Ranking antibody variants against a Streptomyces anti-sigma factor antagonist

The target was an anti-sigma factor antagonist from Streptomyces: MAVAGGIDYDTCDTLQQTLEITDPSLPRVVVDMRQVTFMDSSGINVLLAAYRAHRGAGGWLRLAGTTGAALRALQIVGLDTVIDCHETVDQALRA

The starting antibody Fv, with VH and VL each numbered sequentially, was: VH: QVQLVQSGAEVKKPGSSVKVSCKASGGTLRHYGVSWVRQAPGQGLEYLGWIFLLADFAKYNEKFKGRVTITADKSTSTAYMELSSLRSEDTAVYYCARHTLPSPRKDSYYYWGQGTMVTVSS VL: DVVMTQSPLSLPVTLGQPASISCRSSQSLVDSYGDTYLYWFQQRPGQSPRRLIYKVSNRDSGVPDRFSGSGSGTDFTLKISRVEAEDVGVYYCMQQFKFPQTFGQGTKLEIK

Co-folded model of the target and the binder:
């Protein structure tokens, strides 16, 4: 699942809808972050909520290709140690 | 425009607990982080922890882990901080603050509550 | 925890004169992309803290341009070019590089 641009107050509802579990028998997702340019508290809030929802359904949510300002946002709050972060989508799928 | 309104002053005995509320007025907390900070009389600021309300996920300063609990009610845009096993050293003004992380064009805003005095005396 | 050390702790200043406050961190606040997570807050008497400066040198909205921040790595400075009566209060530096966030001890600015 690919995401692009800034993830902030104005765009976070769209991301939240995109990350909703559509198949409860397979609650597993890799979020491709390569095109994400920055992220604020709203974006972190949505990612963390989706992470907990997938984990609570017996699955997982993993990030791939997170760099730049988006990576710094995760590191500042320590979420890079909570949510699995990988360099590539293939690595995230195989984890 | 957004105001954070905290619950009123409290006087507590050592060993008891206190729960301070922080409610958004003229806006919401749902999509934001809320931090809790305290200030003992004549002293500087000390960080307790934060919560992201939508995620219902809190992280604590290790110094207070085991005594502090930060929770939220998304439907009322209210965050809570509870400190247990109170000591005289916990006498302080407790502040909540709503924030977002910096963006490329403009840094995040910090909105602070008015503070809640908690006095712990025998 | 990252230790933040301010100097001076008390700063009496004559109206209209400059003021300078130093802040030192126990480790670098610079990330791998060159951003530096050092912040300045003002607390006027009887009020909640207010952020003045973010990421070393950027003034928050509504902060007068007589306030400026500078520094790098572990050494930072807040300057007020001409102190006004409304500037009385306590000034704190804060780091947001490593959890938990930590503050300097504060510098009390007074008009003498």

All structures and outcomes were computed rather than measured, with each effect judged by comparing predicted interfaces.

The first candidate, VH T100Q, made an interaction predicted to gain strength over the starting design. In CDR-H3, threonine had only grazed the target's S41. Glutamine hydrogen-bonded to target D40, S41 and S42, including the backbone of S41, suggesting that its longer, amide-tipped side chain reached a polar patch that threonine could not. This candidate became the reference, the design on which further replacements were made.

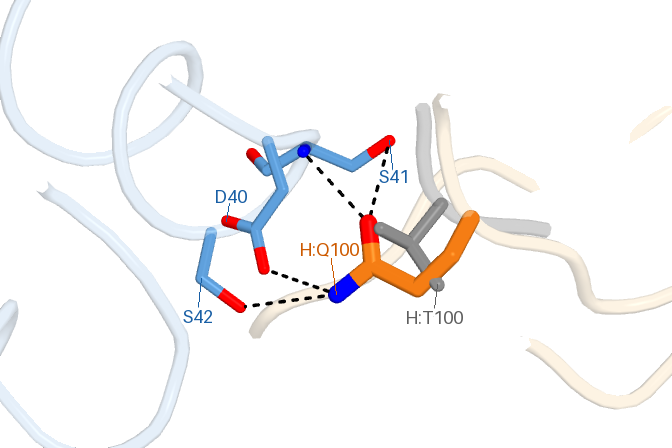
VH T100Q beside target D40, S41 and S42, with the old side chain gray, the new one orange and target residues blue. Throughout, dashed lines are the polar contacts of just the one model drawn; the text counts only contacts that most of the models share.

With VH A55Y, the antibody was predicted to bind far more loosely. This CDR-H2 alanine had nestled against target N45 and L48 while its backbone hydrogen-bonded to N45 and R52. The variant could not be placed reliably, plausibly because a tyrosine ring had no room so close to the target's helix.

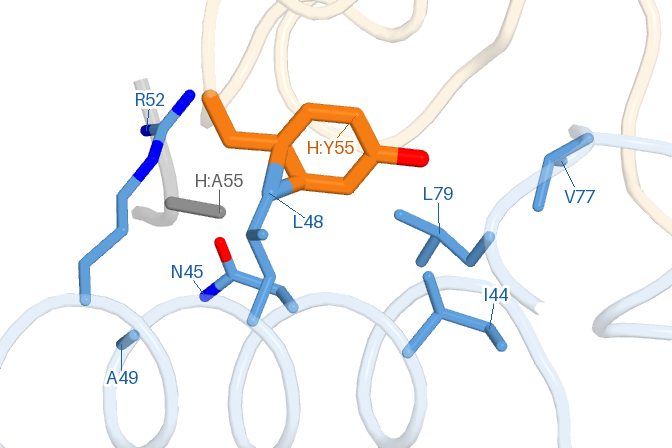
VH A55Y near target N45, L48, A49 and R52.

The model estimated that VH L53T left binding essentially unchanged. Leucine, in CDR-H2, had scarcely met target N45. The threonine variant made a backbone hydrogen bond to that residue, while VH L101 lost contact with target I44. The side chain at position 53 seemed to matter little, and the reference kept leucine.

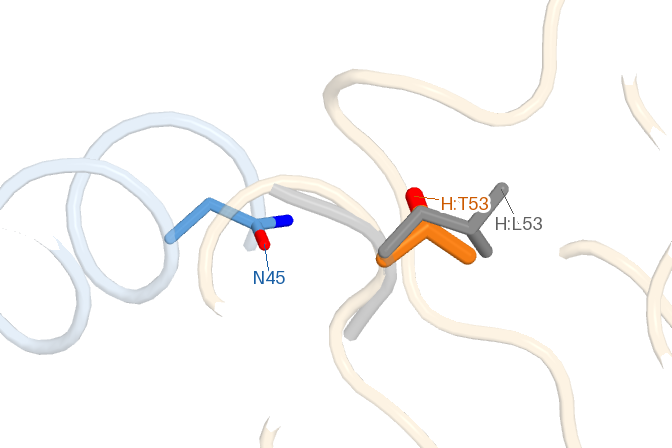
VH L53T beside target N45.

In silico, VH L101H was expected to lower affinity sharply. The CDR-H3 leucine had rested against target D40, I44 and A73, with its backbone bonded to S41. No dependable binding arrangement emerged for histidine, whose rigid, polar ring probably suited this partly hydrophobic site poorly.

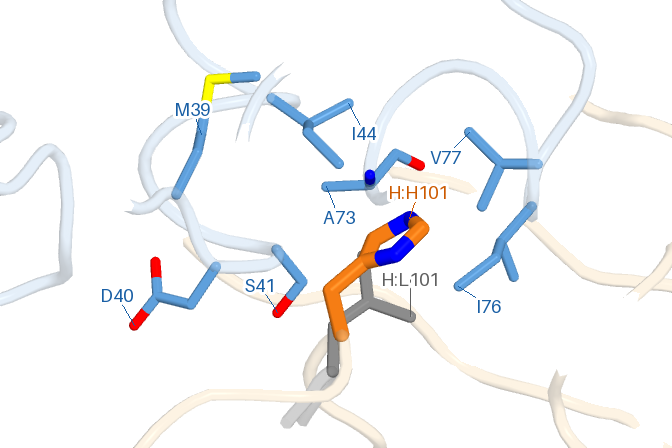
VH L101H among target D40, S41, I44 and A73.

The computed affinity of VH S103T improved greatly over the reference. Serine in CDR-H3 had only brushed target F38, whereas threonine lay against both F38 and D40. VH D56 also gained a salt bridge to target R52, VH H99 a backbone hydrogen bond to S41, and VH P104 a contact with A69, although VH H31 lost its bond to target S42 and VL Y37 its contact with I76. The added methyl group may have filled a gap and settled the loop. The replacement joined T100Q in the reference.

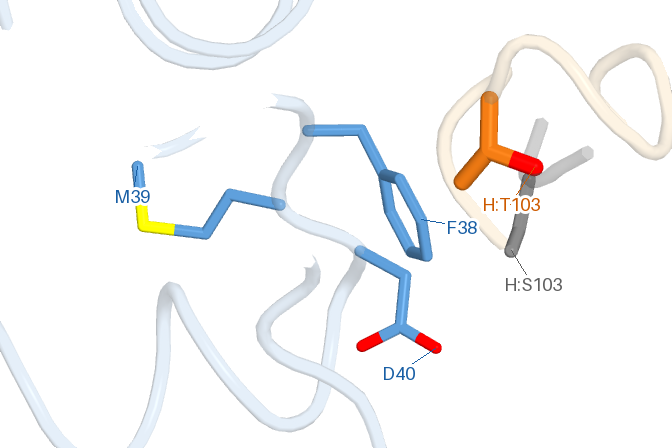
VH S103T beside target F38, M39 and D40.

The VL D31L candidate was dropped, as it was predicted to bind worse. Both aspartate and leucine at this CDR-L1 position touched target R72, so the contacts alone did not explain the difference. Losing a negative charge beside the arginine was a likely cause.

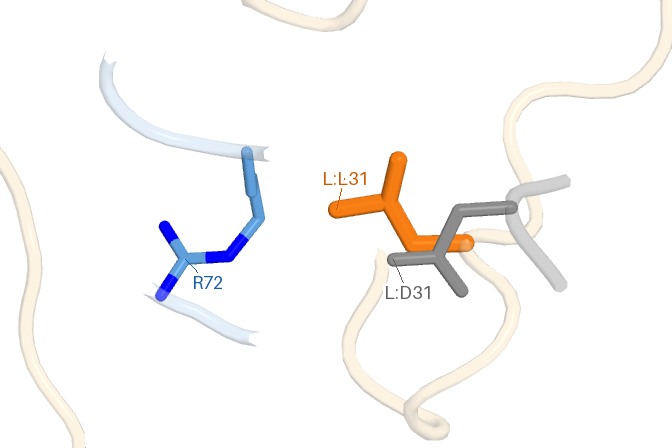
VL D31L beside target R72.

The modelled interaction of VH Y32N lost a great deal of strength against the reference. This CDR-H1 position kept its backbone hydrogen bond to target N45, while target I76 lost contact with VH P102 and regained it with VL Y37. These shifts hardly accounted for so large a loss; perhaps the aromatic ring had supported the neighbouring loops.

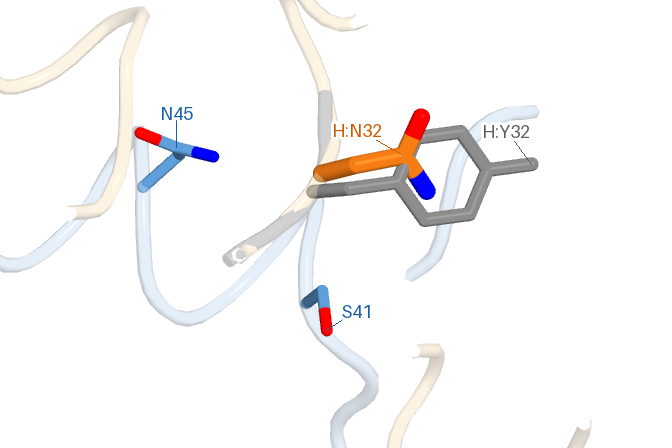
VH Y32N near target S41 and N45.

With VH K59L in place, the antibody was expected to bind more loosely. Lysine and leucine both lay against target G78 from CDR-H2, leaving the result unexplained by contacts. Lysine's charge or flexibility may have suited the position better.

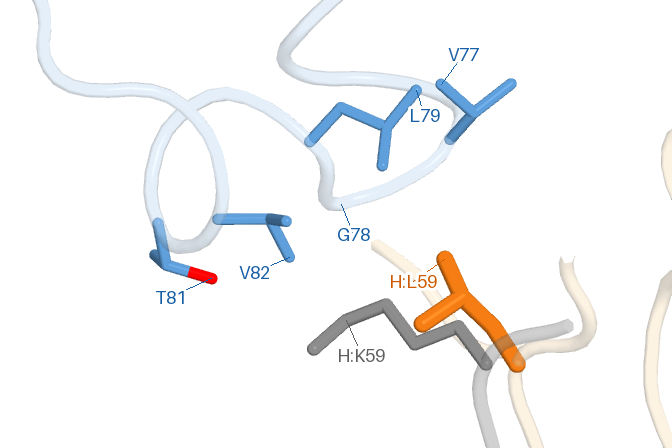
VH K59L near target V77, G78 and L79.

The model estimated that VH P104Y greatly diminished binding. The CDR-H3 proline had touched target F38 and A69, whereas tyrosine touched F38 and D40. Neighbouring VH T103 lost those same two partners, and VH Y32 lost its bond to target N45. The large ring appeared to displace the threonine, and removing proline may also have loosened the loop.

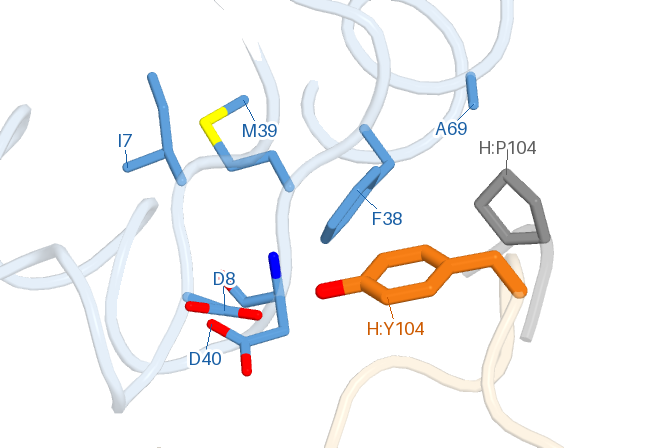
VH P104Y near target F38, D40 and A69.

In silico, VH G33Y/VL Y37W was expected to raise affinity. In CDR-H1, glycine had made only glancing contact with target S41, whereas tyrosine reached V77. In CDR-L1, tryptophan kept the old contact with target R72 and added I76. VH L101 also reached I76, while VH W50 left target L48, and backbone bonding to target S41 passed from VH H99 and L101 to VH H31. Fuller coverage of the hydrophobic I76 and V77 probably helped, but neither replacement could be credited alone. Both entered the reference.

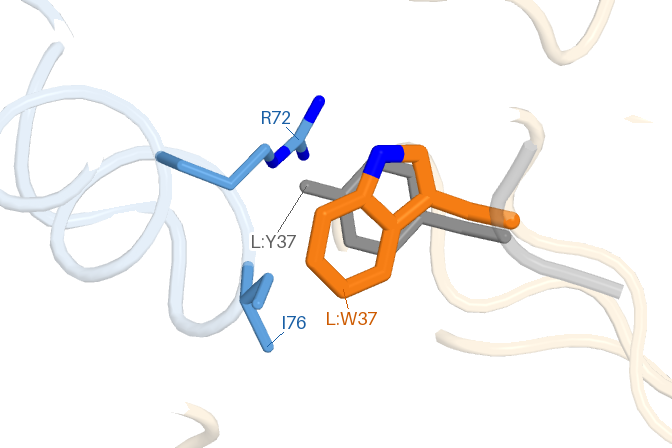
VL Y37W beside target R72 and I76.

The computed affinity of VH F57R declined steeply relative to this reference. The CDR-H2 phenylalanine had leaned on target L48, R52 and V82, and the variant had no trustworthy placement. Arginine would have put a positive charge beside R52 and two hydrophobic side chains, a likely mismatch with all three.

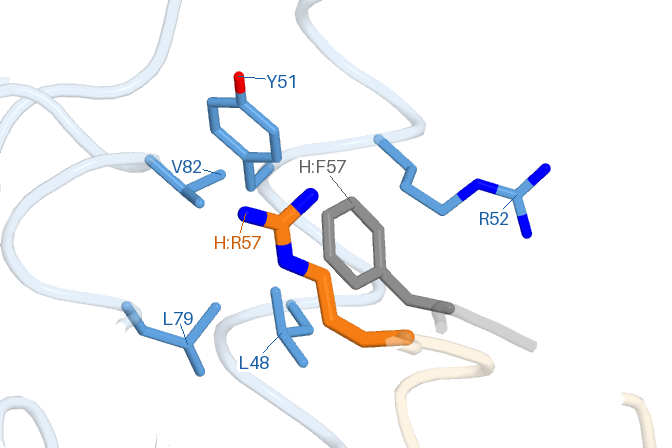
VH F57R, laid onto the earlier design's pose, near target L48, R52 and V82.

The VH L54I/P104A candidate was set aside, with far worse predicted binding. In CDR-H2, isoleucine preserved leucine's contact and backbone bond with target N45. In CDR-H3, alanine touched target D40 in place of F38 and A69. Among other rearrangements, VH Q100 lost its hydrogen bond to D40. Losing proline was a reasonable suspect, given P104Y, but a contribution from isoleucine could not be excluded.

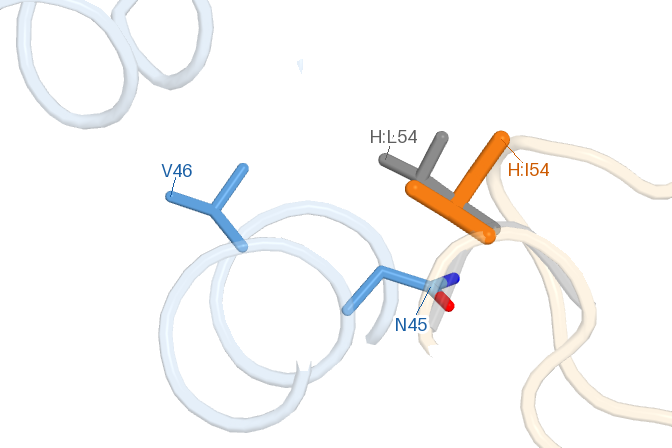
VH L54I beside target N45 and V46.

The predicted interaction of VH W50E/R105I was much weaker than that of the reference. The CDR-H2 tryptophan had covered target V77 and L79 and hydrogen-bonded to the V77 backbone. The CDR-H3 arginine had formed a salt bridge with target D8 and rested on F38. The variant yielded no reliable complex, and either a new charge on a hydrophobic surface or removal of the salt bridge could have contributed.

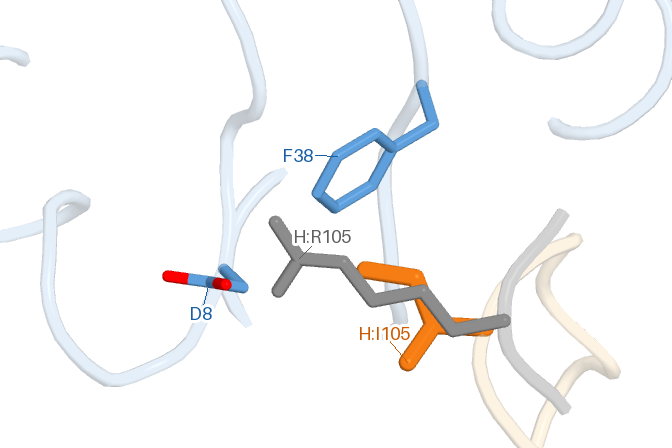
VH R105I near target D8 and F38.

With VH L53F, the antibody was predicted to bind about as before. Like threonine earlier, phenylalanine made a backbone hydrogen bond to target N45, which leucine had only skimmed. VH H31 and L101 gained contacts with target S42 and I44, respectively, without evident benefit. This CDR-H2 position again looked tolerant, and leucine stayed.

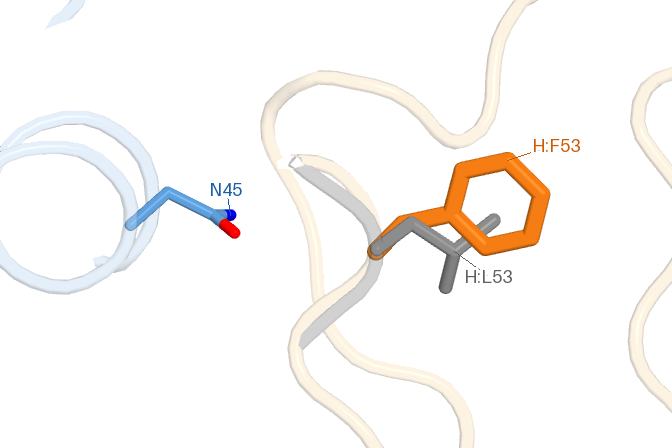
VH L53F beside target N45.

The model estimated that VH L101E/P102A severely diminished binding. Leucine had touched target D40, S41 and I76, and proline had also met I76, but neither new CDR-H3 residue held a consistent contact. VH Q100 lost its bond to the S41 backbone as well. Glutamate may have been repelled by D40, and alanine may have relaxed the loop; their effects could not be separated.

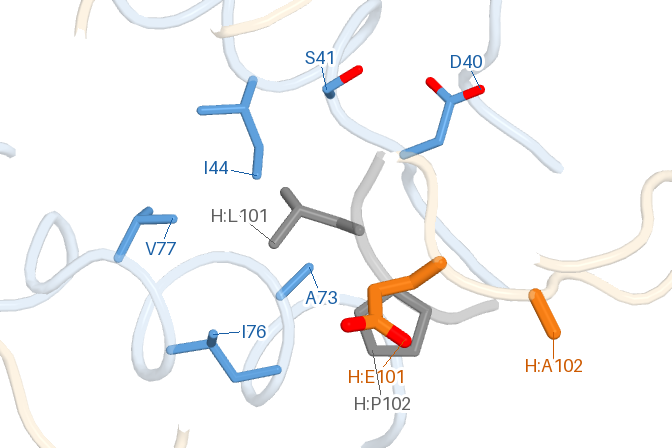
VH L101E/P102A near target D40, S41 and I76.

In silico, VL Y33R was not expected to alter affinity appreciably. The CDR-L1 tyrosine had touched target G68 and hydrogen-bonded to its backbone. Arginine kept only the contact, suggesting that the bond contributed little. The reference kept tyrosine.

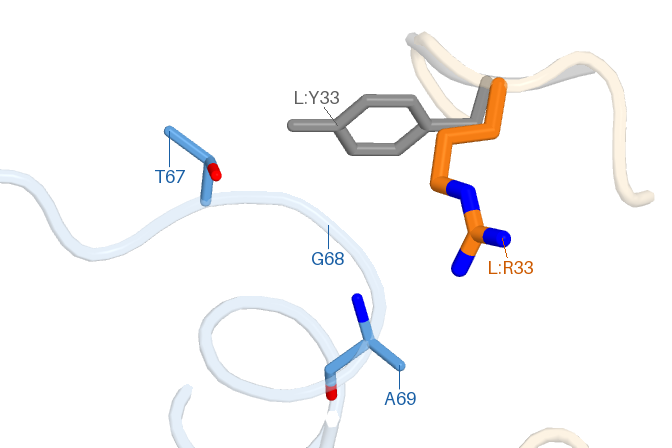
VL Y33R beside target T67, G68 and A69.

The best design overall carried VH G33Y/T100Q/S103T and VL Y37W, and was predicted to bind far better than the start. Its sequence was: VH: QVQLVQSGAEVKKPGSSVKVSCKASGGTLRHYYVSWVRQAPGQGLEYLGWIFLLADFAKYNEKFKGRVTITADKSTSTAYMELSSLRSEDTAVYYCARHQLPTPRKDSYYYWGQGTMVTVSS VL: DVVMTQSPLSLPVTLGQPASISCRSSQSLVDSYGDTWLYWFQQRPGQSPRRLIYKVSNRDSGVPDRFSGSGSGTDFTLKISRVEAEDVGVYYCMQQFKFPQTFGQGTKLEIK

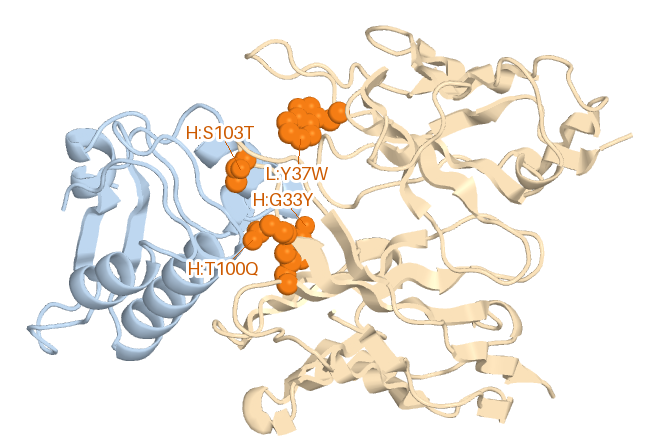
The whole final complex, with the target pale blue, the binder pale orange and side chains that differ from the start as orange spheres.

Against this target, the predictions favored a CDR-H3 closely fitted to the stretch from F38 to S42: a long hydrogen-bonding glutamine at VH 100, a hydrophobic leucine at 101, threonine at 103 and proline at 104. VH P102 against target I76 and VH R105 paired with target D8 also looked worth keeping, though each was changed only alongside another residue.

Along the target helix bearing N45, L48 and R52, the predictions favored a small residue at VH 55 and aromatic rings at VH 32 and 57. Around target I76 and V77, they favored large aromatics at VH 33, VH 50 and VL 37, again on evidence from paired replacements. Aspartate at VL 31 and lysine at VH 59 were each preferred to leucine, while VH 53 and VL 33 tolerated the alternatives tried. The changes to avoid, by these predictions, were bulk at VH 55, polar or charged groups at the hydrophobic contacts of VH 57 and 101, and loss of the proline at VH 104.